User: The target is the addiction module toxin RelE from Puniceicoccales.

Target sequence: MFTIYYDGEAETLIEELSAKARAEELNRDEKDLYRKIRKALQYLETNPRHPGLSSHEIDVLTEKYGVRIWESYLENKKAGARRMFWIYGPETKEITIVGIEKHPEPGRGFARVKLATKAIKRANDNQKRPKK

Starting antibody Fv, numbered sequentially along each chain: VH: EVQLVESGGGLVQPGGSLRLSCAASGFDFDFYAMNWVRQAPGKGLEWVANIKDAVDFEYYVDSVRGRFTISRDNAKNSLYLQMNSLRAEDTAVYYCARGKLNEFHIRNNILDYWGQGTLVTVSS VL: DIQMTQSPSTLSASVGDRVTITCRASQSISNFVAWYQQKPRKAPKLLIYKADELESGVPSRFSGSGSGTEFTLTISSLQPDDFATYYCQQYSDFLVTFGGGTKVEIK

Co-folded model of the target and the binder:
């Protein structure tokens, strides 16, 4: 079991959606996104390898950021399916969400992906420590 | 405006069965994890069970695992607790409680609204 | 299971007193603690979550603190409406546990 944290714009998005949900102010598109995020996060905290997530390590982002970057899908994997990016850590049994796509965008790769870096920097610092 | 109303409590013999219901209103029920919490007469609070909002996951305290089943019907805005093989130790007021929407904890185990409870008495 | 040990079990105080209630977890639970107030024959009411965050509508005389294994609920100036039983709760795990409760009584 993992504790889920949020960083950067992912944190802002989650706070906004949660506040709107509590206030009964979500519109149709926001409800859809929020339900999909919550479902993905509920799987992720229990089993990051759950088939419904289609989780994959993204080599080009891992090289760019210096820690393993994982991608999971918020919906069925198809053109424009929204993605969620996350890392293990910074500490044991933690997962930090470092990016969430708000809108479907077909045909994109990873070149324009910008991730929150606060937790990534902390996780990178921890990797420099002796393991055992 | 948020209301949670429990029903189905009563007197039952040891080994018997009872089904509790909780009718929810005033909020979008299917966004919220839901919980049962019980309190034996003159005693403290004991969490019993939780059912998630978005996934088919249920969690139970060890003393009721295998005997109690939590379930929900989102179309009816209703939460249920099926209690089988009841024991004297299960005698309590049973509360329905809503999991708070918490941006830092998707588990929703913070209980922000509670019903008034329904009494279950297990006695011969 | 994570056990929550709450103290004292009973506390006598006067209006205007500063009241402190303590909860200890059997293992580190970060700041995943909530506090509840319960009056006789009433359902509990959420006061504090995340160890120190006040629920909307709760008076500012209530405060929480702590991290790891030790947590406190403080009432800075006890009011007549505050005579009740208080429970801490951990939510660090899927399995929730409550402390044994602290009854705050009029002196």
């Amino acid at each position: 079991m993992f504790t889920i944290y949020y960083d950067g714009e992912a944190e802002t998005l989650i706070e906004e959606l949660s506040a709107k949900a509590r206030a009964e102010e979500l519109n149709r598109d926001e409800k859809d996104l929020y339900r999909k995020i919550r479902k993905a996060l509920q799987y992720l905290e229990t089993n990051p390898r759950h088939p419904g997530l289609s989780s994959h390590e993204i080599d080009v982002l891992t090289e760019k950021y210096g820690v393993r970057i994982w991608e999971s899908y918020l919906e069925n994997k198809k053109a424009g399916a929204r993605r969620m990016f996350w890392i293990y850590g910074p500490e044991t049994k933690e997962i930090t969400i470092v990016g969430i796509e708000k809108h479907p965008e077909p045909g994109r790769g990873f070149a324009r992906v910008k991730l929150a870096t606060k937790a990534i920097k902390r996780a990178n610092d921890n990797q420099k420590r002796p393991k055992k | 405006e948020v209301q949670l109303v429990e029903s189905g409590g009563g007197l039952v013999q040891p080994g018997g069965s009872l089904r509790l219901s909780c009718a929810a209103s005033g909020f979008d029920f299917d966004f919220y994890a839901m919980n049962w919490v019980r309190q034996a007469p003159g005693k403290g609070l004991e969490w019993v069970a939780n059912i998630k909002d978005a996934v088919d996951f249920e969690y139970y305290v060890d003393s009721v695992r295998g005997r109690f089943t939590i379930s929900r019907d989102n179309a009816k805005n209703s939460l249920y607790l099926q209690m089988n093989s009841l024991r004297a130790e299960d005698t309590a007021v049973y509360y329905c409680a809503r999991g708070k929407l918490n941006e830092f904890h998707i588990r929703n185990n913070i209980l922000d609204y509670w019903g008034q409870g329904t009494l279950v008495t297990v006695s011969s | 299971d994570i056990q929550m040990t709450q103290s004292p079990s009973t506390l006598s105080a006067s209006v205007g007193d500063r009241v402190t209630i303590t909860c200890r977890a059997s293992q580190s639970i970060s700041n995943f603690v909530a506090w509840y107030q319960q009056k006789p024959r009433k359902a509990p009411k959420l006061l504090i979550y995340k160890a120190d965050e006040l629920e909307s509508g709760v008076p500012s005389r209530f405060s929480g603190s702590g991290s790891g294994t030790e947590f406190t609920l403080t009432i800075s100036s006890l009011q007549p409406d505050d005579f009740a039983t208080y429970y801490c709760q951990q939510y660090s795990d899927f399995l929730v546990t409550f402390g044994g409760g602290t009854k705050v009584e009029i002196k």

Model: Every structure and binding outcome here is computed rather than measured.

User: What does H:F31Q, in CDR-H1, do to the starting design?

Model: Predicted affinity falls sharply. H:Phe31 rests against the target's Leu26, Lys31, Tyr34 and Arg35, and with glutamine there the antibody cannot be placed reliably. Lysine and arginine have long hydrocarbon stems, so this charged patch probably offers a greasy surface that a polar amide covers poorly. The starting design remains the template, the best so far, on which each candidate builds.

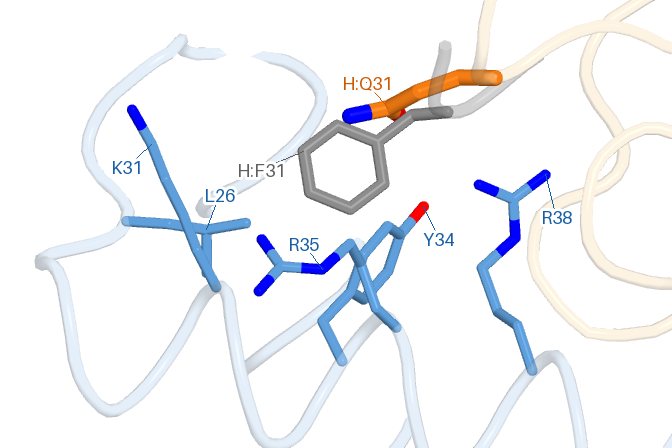
H:F31Q beside target Leu26, Lys31, Tyr34, Arg35 and Arg38, with the old side chain gray, the new one orange and target residues blue. Here and below, any dashes link polar atoms that lie close in one sampled model; the text follows the consensus of the predictions, so the two can differ.

User: How about H:Y59H + H:L101Y + L:S92R?

Model: This candidate scores far below the template and has no dependable binding pose. In the template, H:Leu101 in CDR-H3 lies against the target's Ala21 and Arg22, and its backbone hydrogen-bonds to Arg22. H:Tyr59 in CDR-H2 only grazes Thr46, and L:Ser92 in CDR-L3 has no lasting contact. A tyrosine ring may be too bulky at H:101, but the three changes cannot be judged separately.

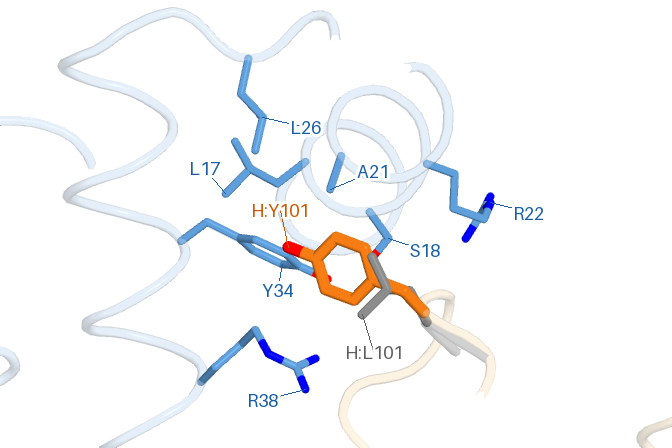
H:L101Y laid onto the template's pose, with target residues including Ala21, Arg22 and Tyr34.

User: And H:V55A + H:Y59S + L:D93S?

Model: It ranks worse, and its position on the target is uncertain. H:Val55 in CDR-H2 sits against the target's Lys39, Gln42 and Tyr43, with a backbone hydrogen bond to Gln42. Alanine lacks its two methyl branches and would fill less of that space. Since H:Tyr59 hardly reaches the target and L:Asp93 in CDR-L3 has no steady partner there, the lost valine is the likeliest cause, though it is not isolated.

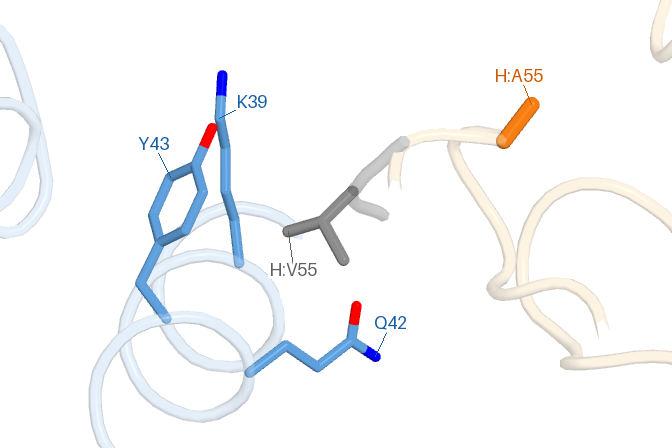
H:V55A overlaid on the template's pose, near target Lys39, Gln42 and Tyr43.

User: What happens with H:F31L?

Model: Predicted affinity rises, and this becomes the template. Leucine keeps the phenylalanine's packing against the target's Lys31, Tyr34 and Arg35 while giving up Leu26, so the contacts alone do not explain the gain. Taken with the glutamine result, it suggests that the site favors a hydrophobic side chain but needs no aromatic ring.

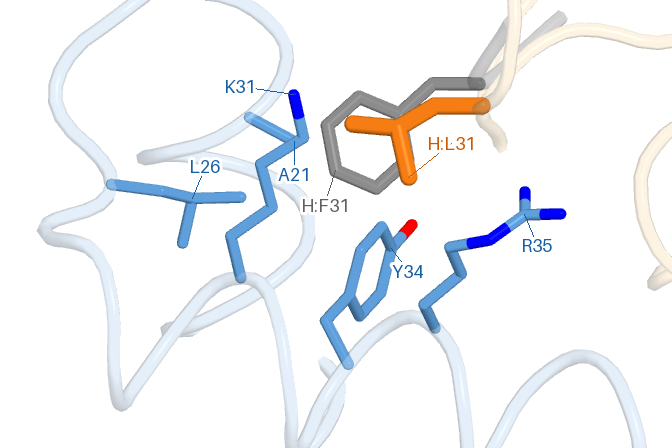
H:F31L among target Ala21, Leu26, Lys31, Tyr34 and Arg35.

User: With leucine in place, what about H:L31Y + H:V55S + H:E103L?

Model: The combination is predicted to destabilize the complex, and the pose shifts. H:Glu103 in CDR-H3 sits near the target's Glu15, a like charge. Leucine removes that pairing, packs against Ile14, Leu17, Tyr34, Ile37 and Arg38, and makes backbone hydrogen bonds to Tyr6 and Ser18. H:Tyr31 trades the Tyr34 contact for a backbone bond to Arg38.

Meanwhile, CDR-H2 loosens. H:Ser55 loses the valine's hold on Gln42 and Tyr43, H:Asp53 and H:Ala54 lose their bonds to Gln42, H:Phe57 leaves Thr46, and H:Lys52 approaches the similarly charged Arg38. These losses apparently outweigh the new packing.

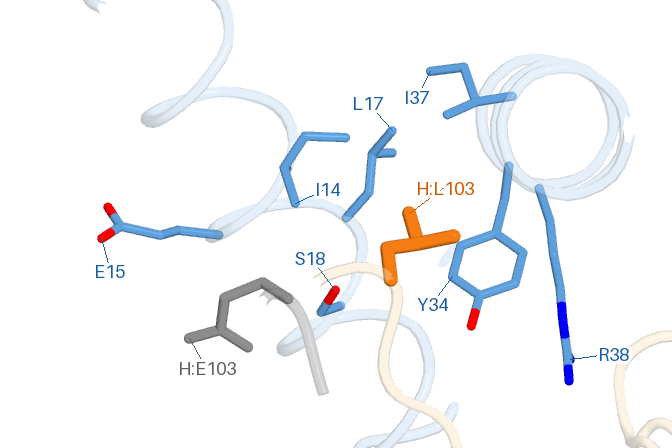
H:E103L with nearby target residues including Ile14, Glu15, Leu17, Tyr34 and Ile37.

User: How does H:D53G + H:L101M fare?

Model: It ranks much worse, with no convincing pose. H:Asp53 in CDR-H2 forms a salt bridge with the target's Arg38 and a hydrogen bond with Gln42. Glycine has no side chain to supply either, and it may make the loop floppier. Methionine could in principle keep H:Leu101's backbone bond to Arg22, so I suspect the missing aspartate, although the pair does not prove it.

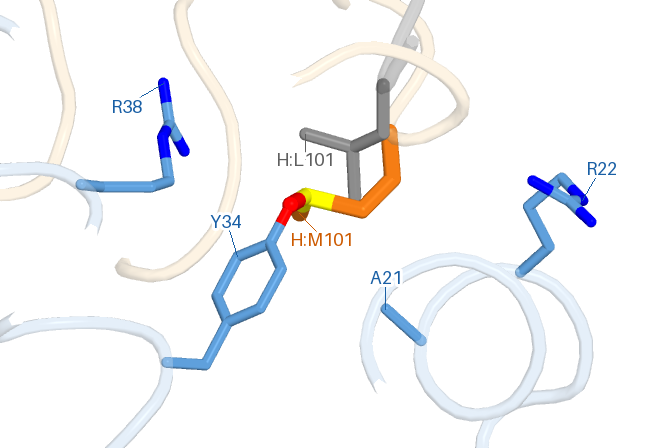
H:L101M beside target Ala21, Arg22, Tyr34 and Arg38.

User: What about H:D30Y, in CDR-H1?

Model: Predicted affinity is far lower, and no trustworthy arrangement of the complex emerges. In the template, H:Asp30 forms a salt bridge with the target's Lys31. Tyrosine removes the negative charge and adds a large ring beside Lys31 and Arg35. This basic patch seems to favor a small acid, though charge and size may both matter.

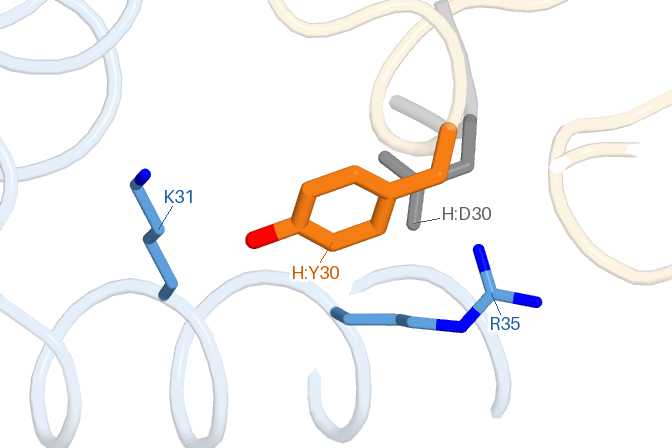
H:D30Y next to target Lys31 and Arg35.

User: What comes of H:V55T + H:F57M, both in CDR-H2?

Model: The pair scores above the template and replaces it. Like valine, H:Thr55 packs against the target's Gln42 and Tyr43 and bonds to Gln42 through its backbone. It also touches Lys39 and adds a side-chain hydrogen bond to Gln42. H:Met57 covers Tyr43 and Thr46 as phenylalanine does. Elsewhere, H:Ala54 gains contact with Arg38 and H:Phe104 with Glu15, while H:Leu31 loses Tyr34.

Threonine plausibly fits because it adds a hydroxyl while keeping valine's branched shape, which alanine and serine lack. Methionine may share the credit.

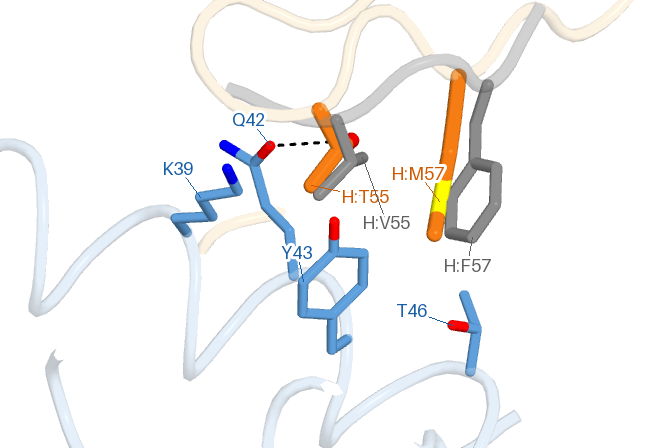
H:V55T + H:F57M against target Lys39, Gln42, Tyr43 and Thr46.

User: What is the effect of H:H105R, in CDR-H3?

Model: Predicted affinity falls. H:His105 brushes the target's Thr3, Ile4 and Tyr6, whereas arginine brushes only Thr3 and finds no salt bridge. H:Leu31 regains Tyr34, yet the candidate still loses. A compact ring may suit this spot better than a long, charged chain, but such light contacts explain little.

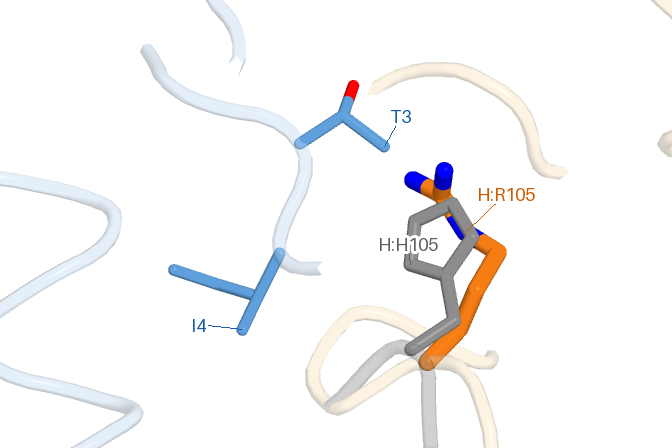
H:H105R near target Thr3 and Ile4.

User: And L:S30Q, in CDR-L1?

Model: It ranks about level with the template, which stays as it is. Serine scarcely reaches the target's Tyr5, and the longer glutamine forms a hydrogen bond with it. A bond at the edge of an interface often just replaces one with water, which could be why nothing is gained.

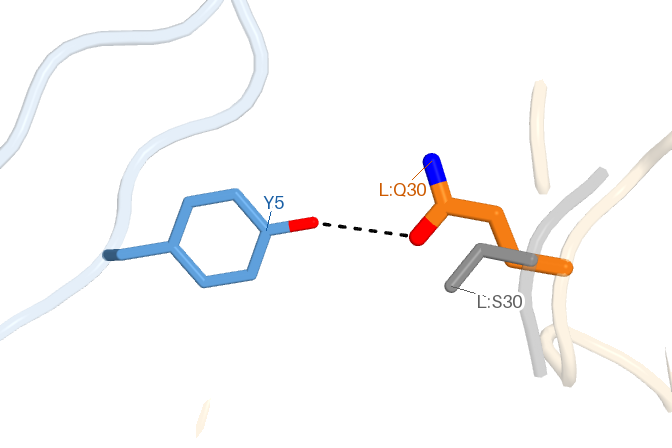
L:S30Q beside target Tyr5.

User: How about H:K100F + H:L111F + H:D112G, all in CDR-H3?

Model: Predicted affinity drops steeply. None of these positions holds a steady contact with the target before or after, yet H:Phe104 loses Glu15, H:Ile106 loses Leu41, and H:Ala54 loses its backbone bond to Gln42. The changed residues lie toward the loop's base, where two new rings, a glycine and the removal of two charges could alter how its tip meets the target.

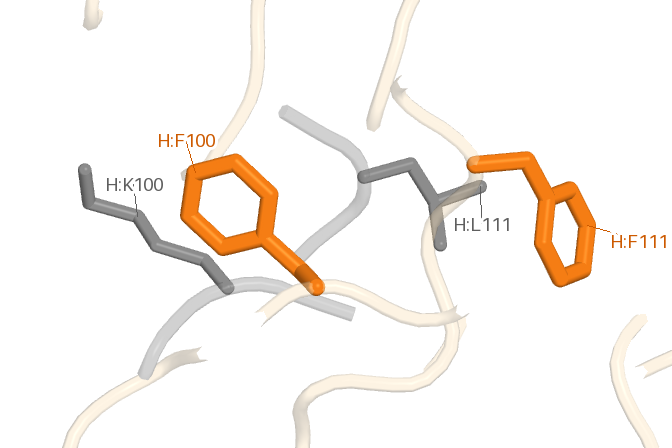
H:K100F + H:L111F, with no target residue close enough to be drawn.

User: What does H:L31M + H:T55S + L:F94V do?

Model: It scores well below the template, a large loss. H:Met31 keeps the target's Lys31 and Arg35, adding Tyr34 and a backbone bond to Arg38. H:Ser55, however, loses all of threonine's contacts with Lys39, Gln42 and Tyr43. In CDR-L3, L:Phe94 spans Met1, Glu45 and Thr46, while valine reaches only Met1. H:Met57 picks up Gln42, but H:Ala54 loses Arg38 and Gln42, and the H:Asp30 salt bridge to Lys31 breaks.

Serine at H:55 has now disengaged in two candidates, suggesting that a hydroxyl needs the neighboring methyl to stay seated. The other changes may add to the loss.

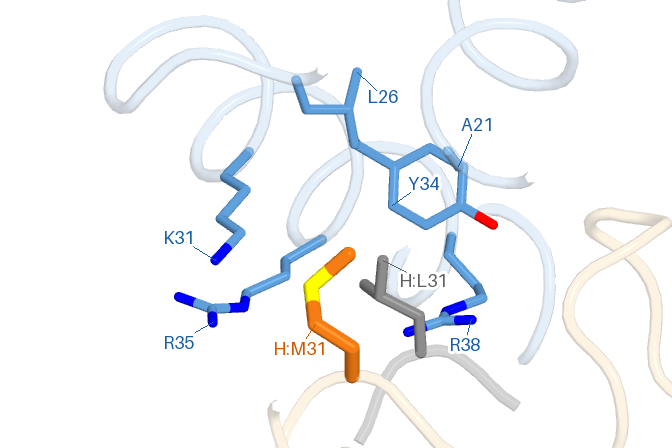
H:L31M with target residues including Lys31, Tyr34, Arg35 and Arg38.

User: And H:L31I + H:L101M + H:N108Y?

Model: These are predicted to destabilize the complex greatly. H:Ile31 exchanges the target's Lys31 for Tyr34 while keeping Arg35. H:Met101 retains Ala21 and Arg22 and reaches Tyr34, but lacks leucine's backbone bond to Arg22. In CDR-H3, H:Asn108 hydrogen-bonds to Arg38, whereas tyrosine makes no stable contact. The bonds from H:Ala54 to Gln42 and from H:Arg107 to the Phe2 backbone also disappear. Extra packing seems not to repay the lost hydrogen bonds, though no single change can be blamed.

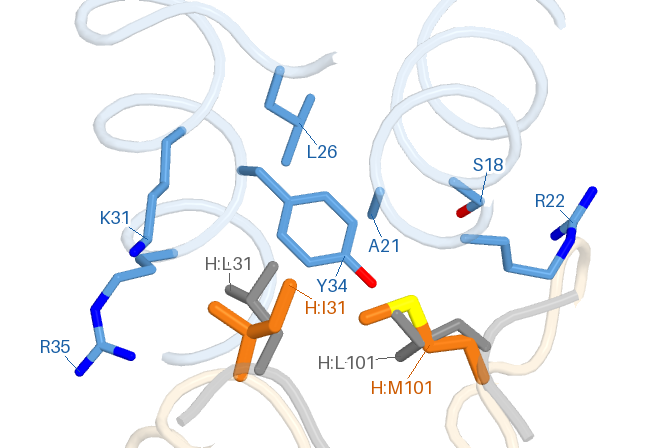
H:L31I + H:L101M near target residues including Ala21, Arg22, Lys31, Tyr34 and Arg35.

User: What about H:K52L + H:L101V + H:F104M?

Model: Predicted affinity is higher, making this the new template. H:Leu52 in CDR-H2 packs against the target's Gln42 as lysine does, without bringing a positive charge to a basic surface. H:Val101 keeps Ala21, Arg22 and the backbone bond, and adds Ser18. H:Met104 in CDR-H3 keeps Tyr6 but loses Glu15.

CDR-H1 also engages more, with H:Asp28 bonding to Glu24, H:Asp30 packing against Arg35 and H:Leu31 against Tyr34. The H:Ala54 bond to Gln42, the H:Arg107 bond to Phe2 and the L:Phe32 contact with Thr3 are lost. Charge relief and a snugger fit at H:101 are plausible reasons for the gain, but neither is tested alone.

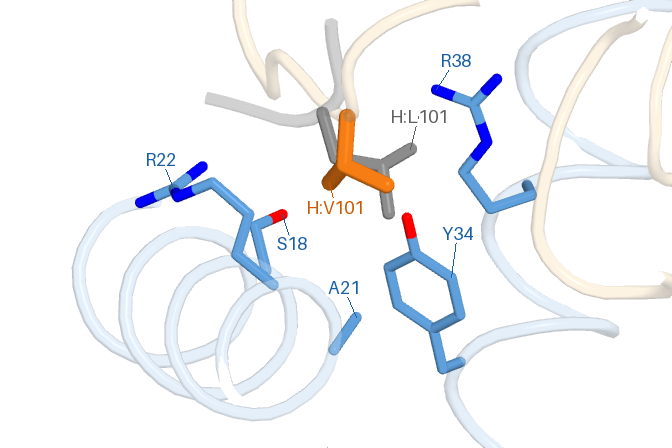
H:L101V among target Ser18, Ala21, Arg22, Tyr34 and Arg38.

User: Which design is best overall?

Model: The one carrying H:F31L + H:K52L + H:V55T + H:F57M + H:L101V + H:F104M, with the light chain unchanged. It ranks far better than the start, and its interface is predicted with confidence.

Final sequence: VH: EVQLVESGGGLVQPGGSLRLSCAASGFDFDLYAMNWVRQAPGKGLEWVANILDATDMEYYVDSVRGRFTISRDNAKNSLYLQMNSLRAEDTAVYYCARGKVNEMHIRNNILDYWGQGTLVTVSS VL: DIQMTQSPSTLSASVGDRVTITCRASQSISNFVAWYQQKPRKAPKLLIYKADELESGVPSRFSGSGSGTEFTLTISSLQPDDFATYYCQQYSDFLVTFGGGTKVEIK

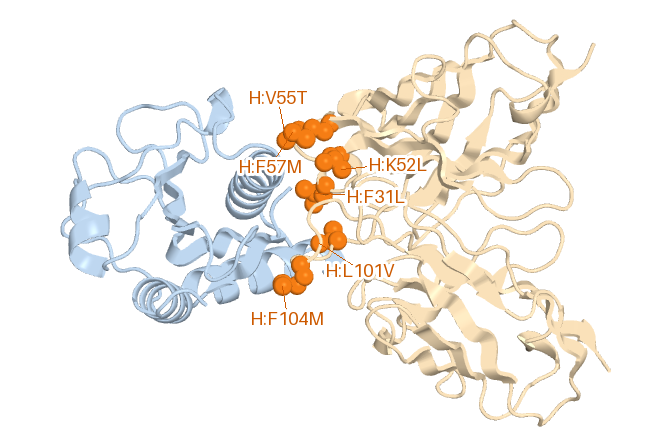
The whole final complex, with the target pale blue, the binder pale orange and side chains that differ from the start as orange spheres.

User: So what does this target want from a binder?

Model: The predictions favor acids facing its basic residues, with modestly sized hydrophobic side chains alongside. H:Asp28 and H:Asp30 pair with the target's Lys31, H:Asp53 with Arg38, and H:Glu103 with Arg22, while H:Arg107 meets the acidic Glu45. Leucine is favored at H:31, against Lys31, Tyr34 and Arg35.

Around Gln42 and Tyr43, the favored set is a branched residue at H:55, threonine in the best design, flanked by H:Leu52 and H:Met57. In CDR-H3, it is a compact H:Val101 against Ser18, Ala21 and Arg22, H:Met104 on Tyr6, and H:Ile106 on Ile4 and Leu41. L:Phe94 covers Met1 and Thr46. Apart from H:Leu31, the gains come from groups of changes, and several retained residues are never varied.

The clearest things to avoid are glutamine at H:31, tyrosine at H:30 and arginine at H:105. Combined changes also argue against shrinking H:55 to alanine or serine, removing H:Asp53 or H:Asn108, placing tyrosine or methionine at H:101, and rebuilding the base of CDR-H3.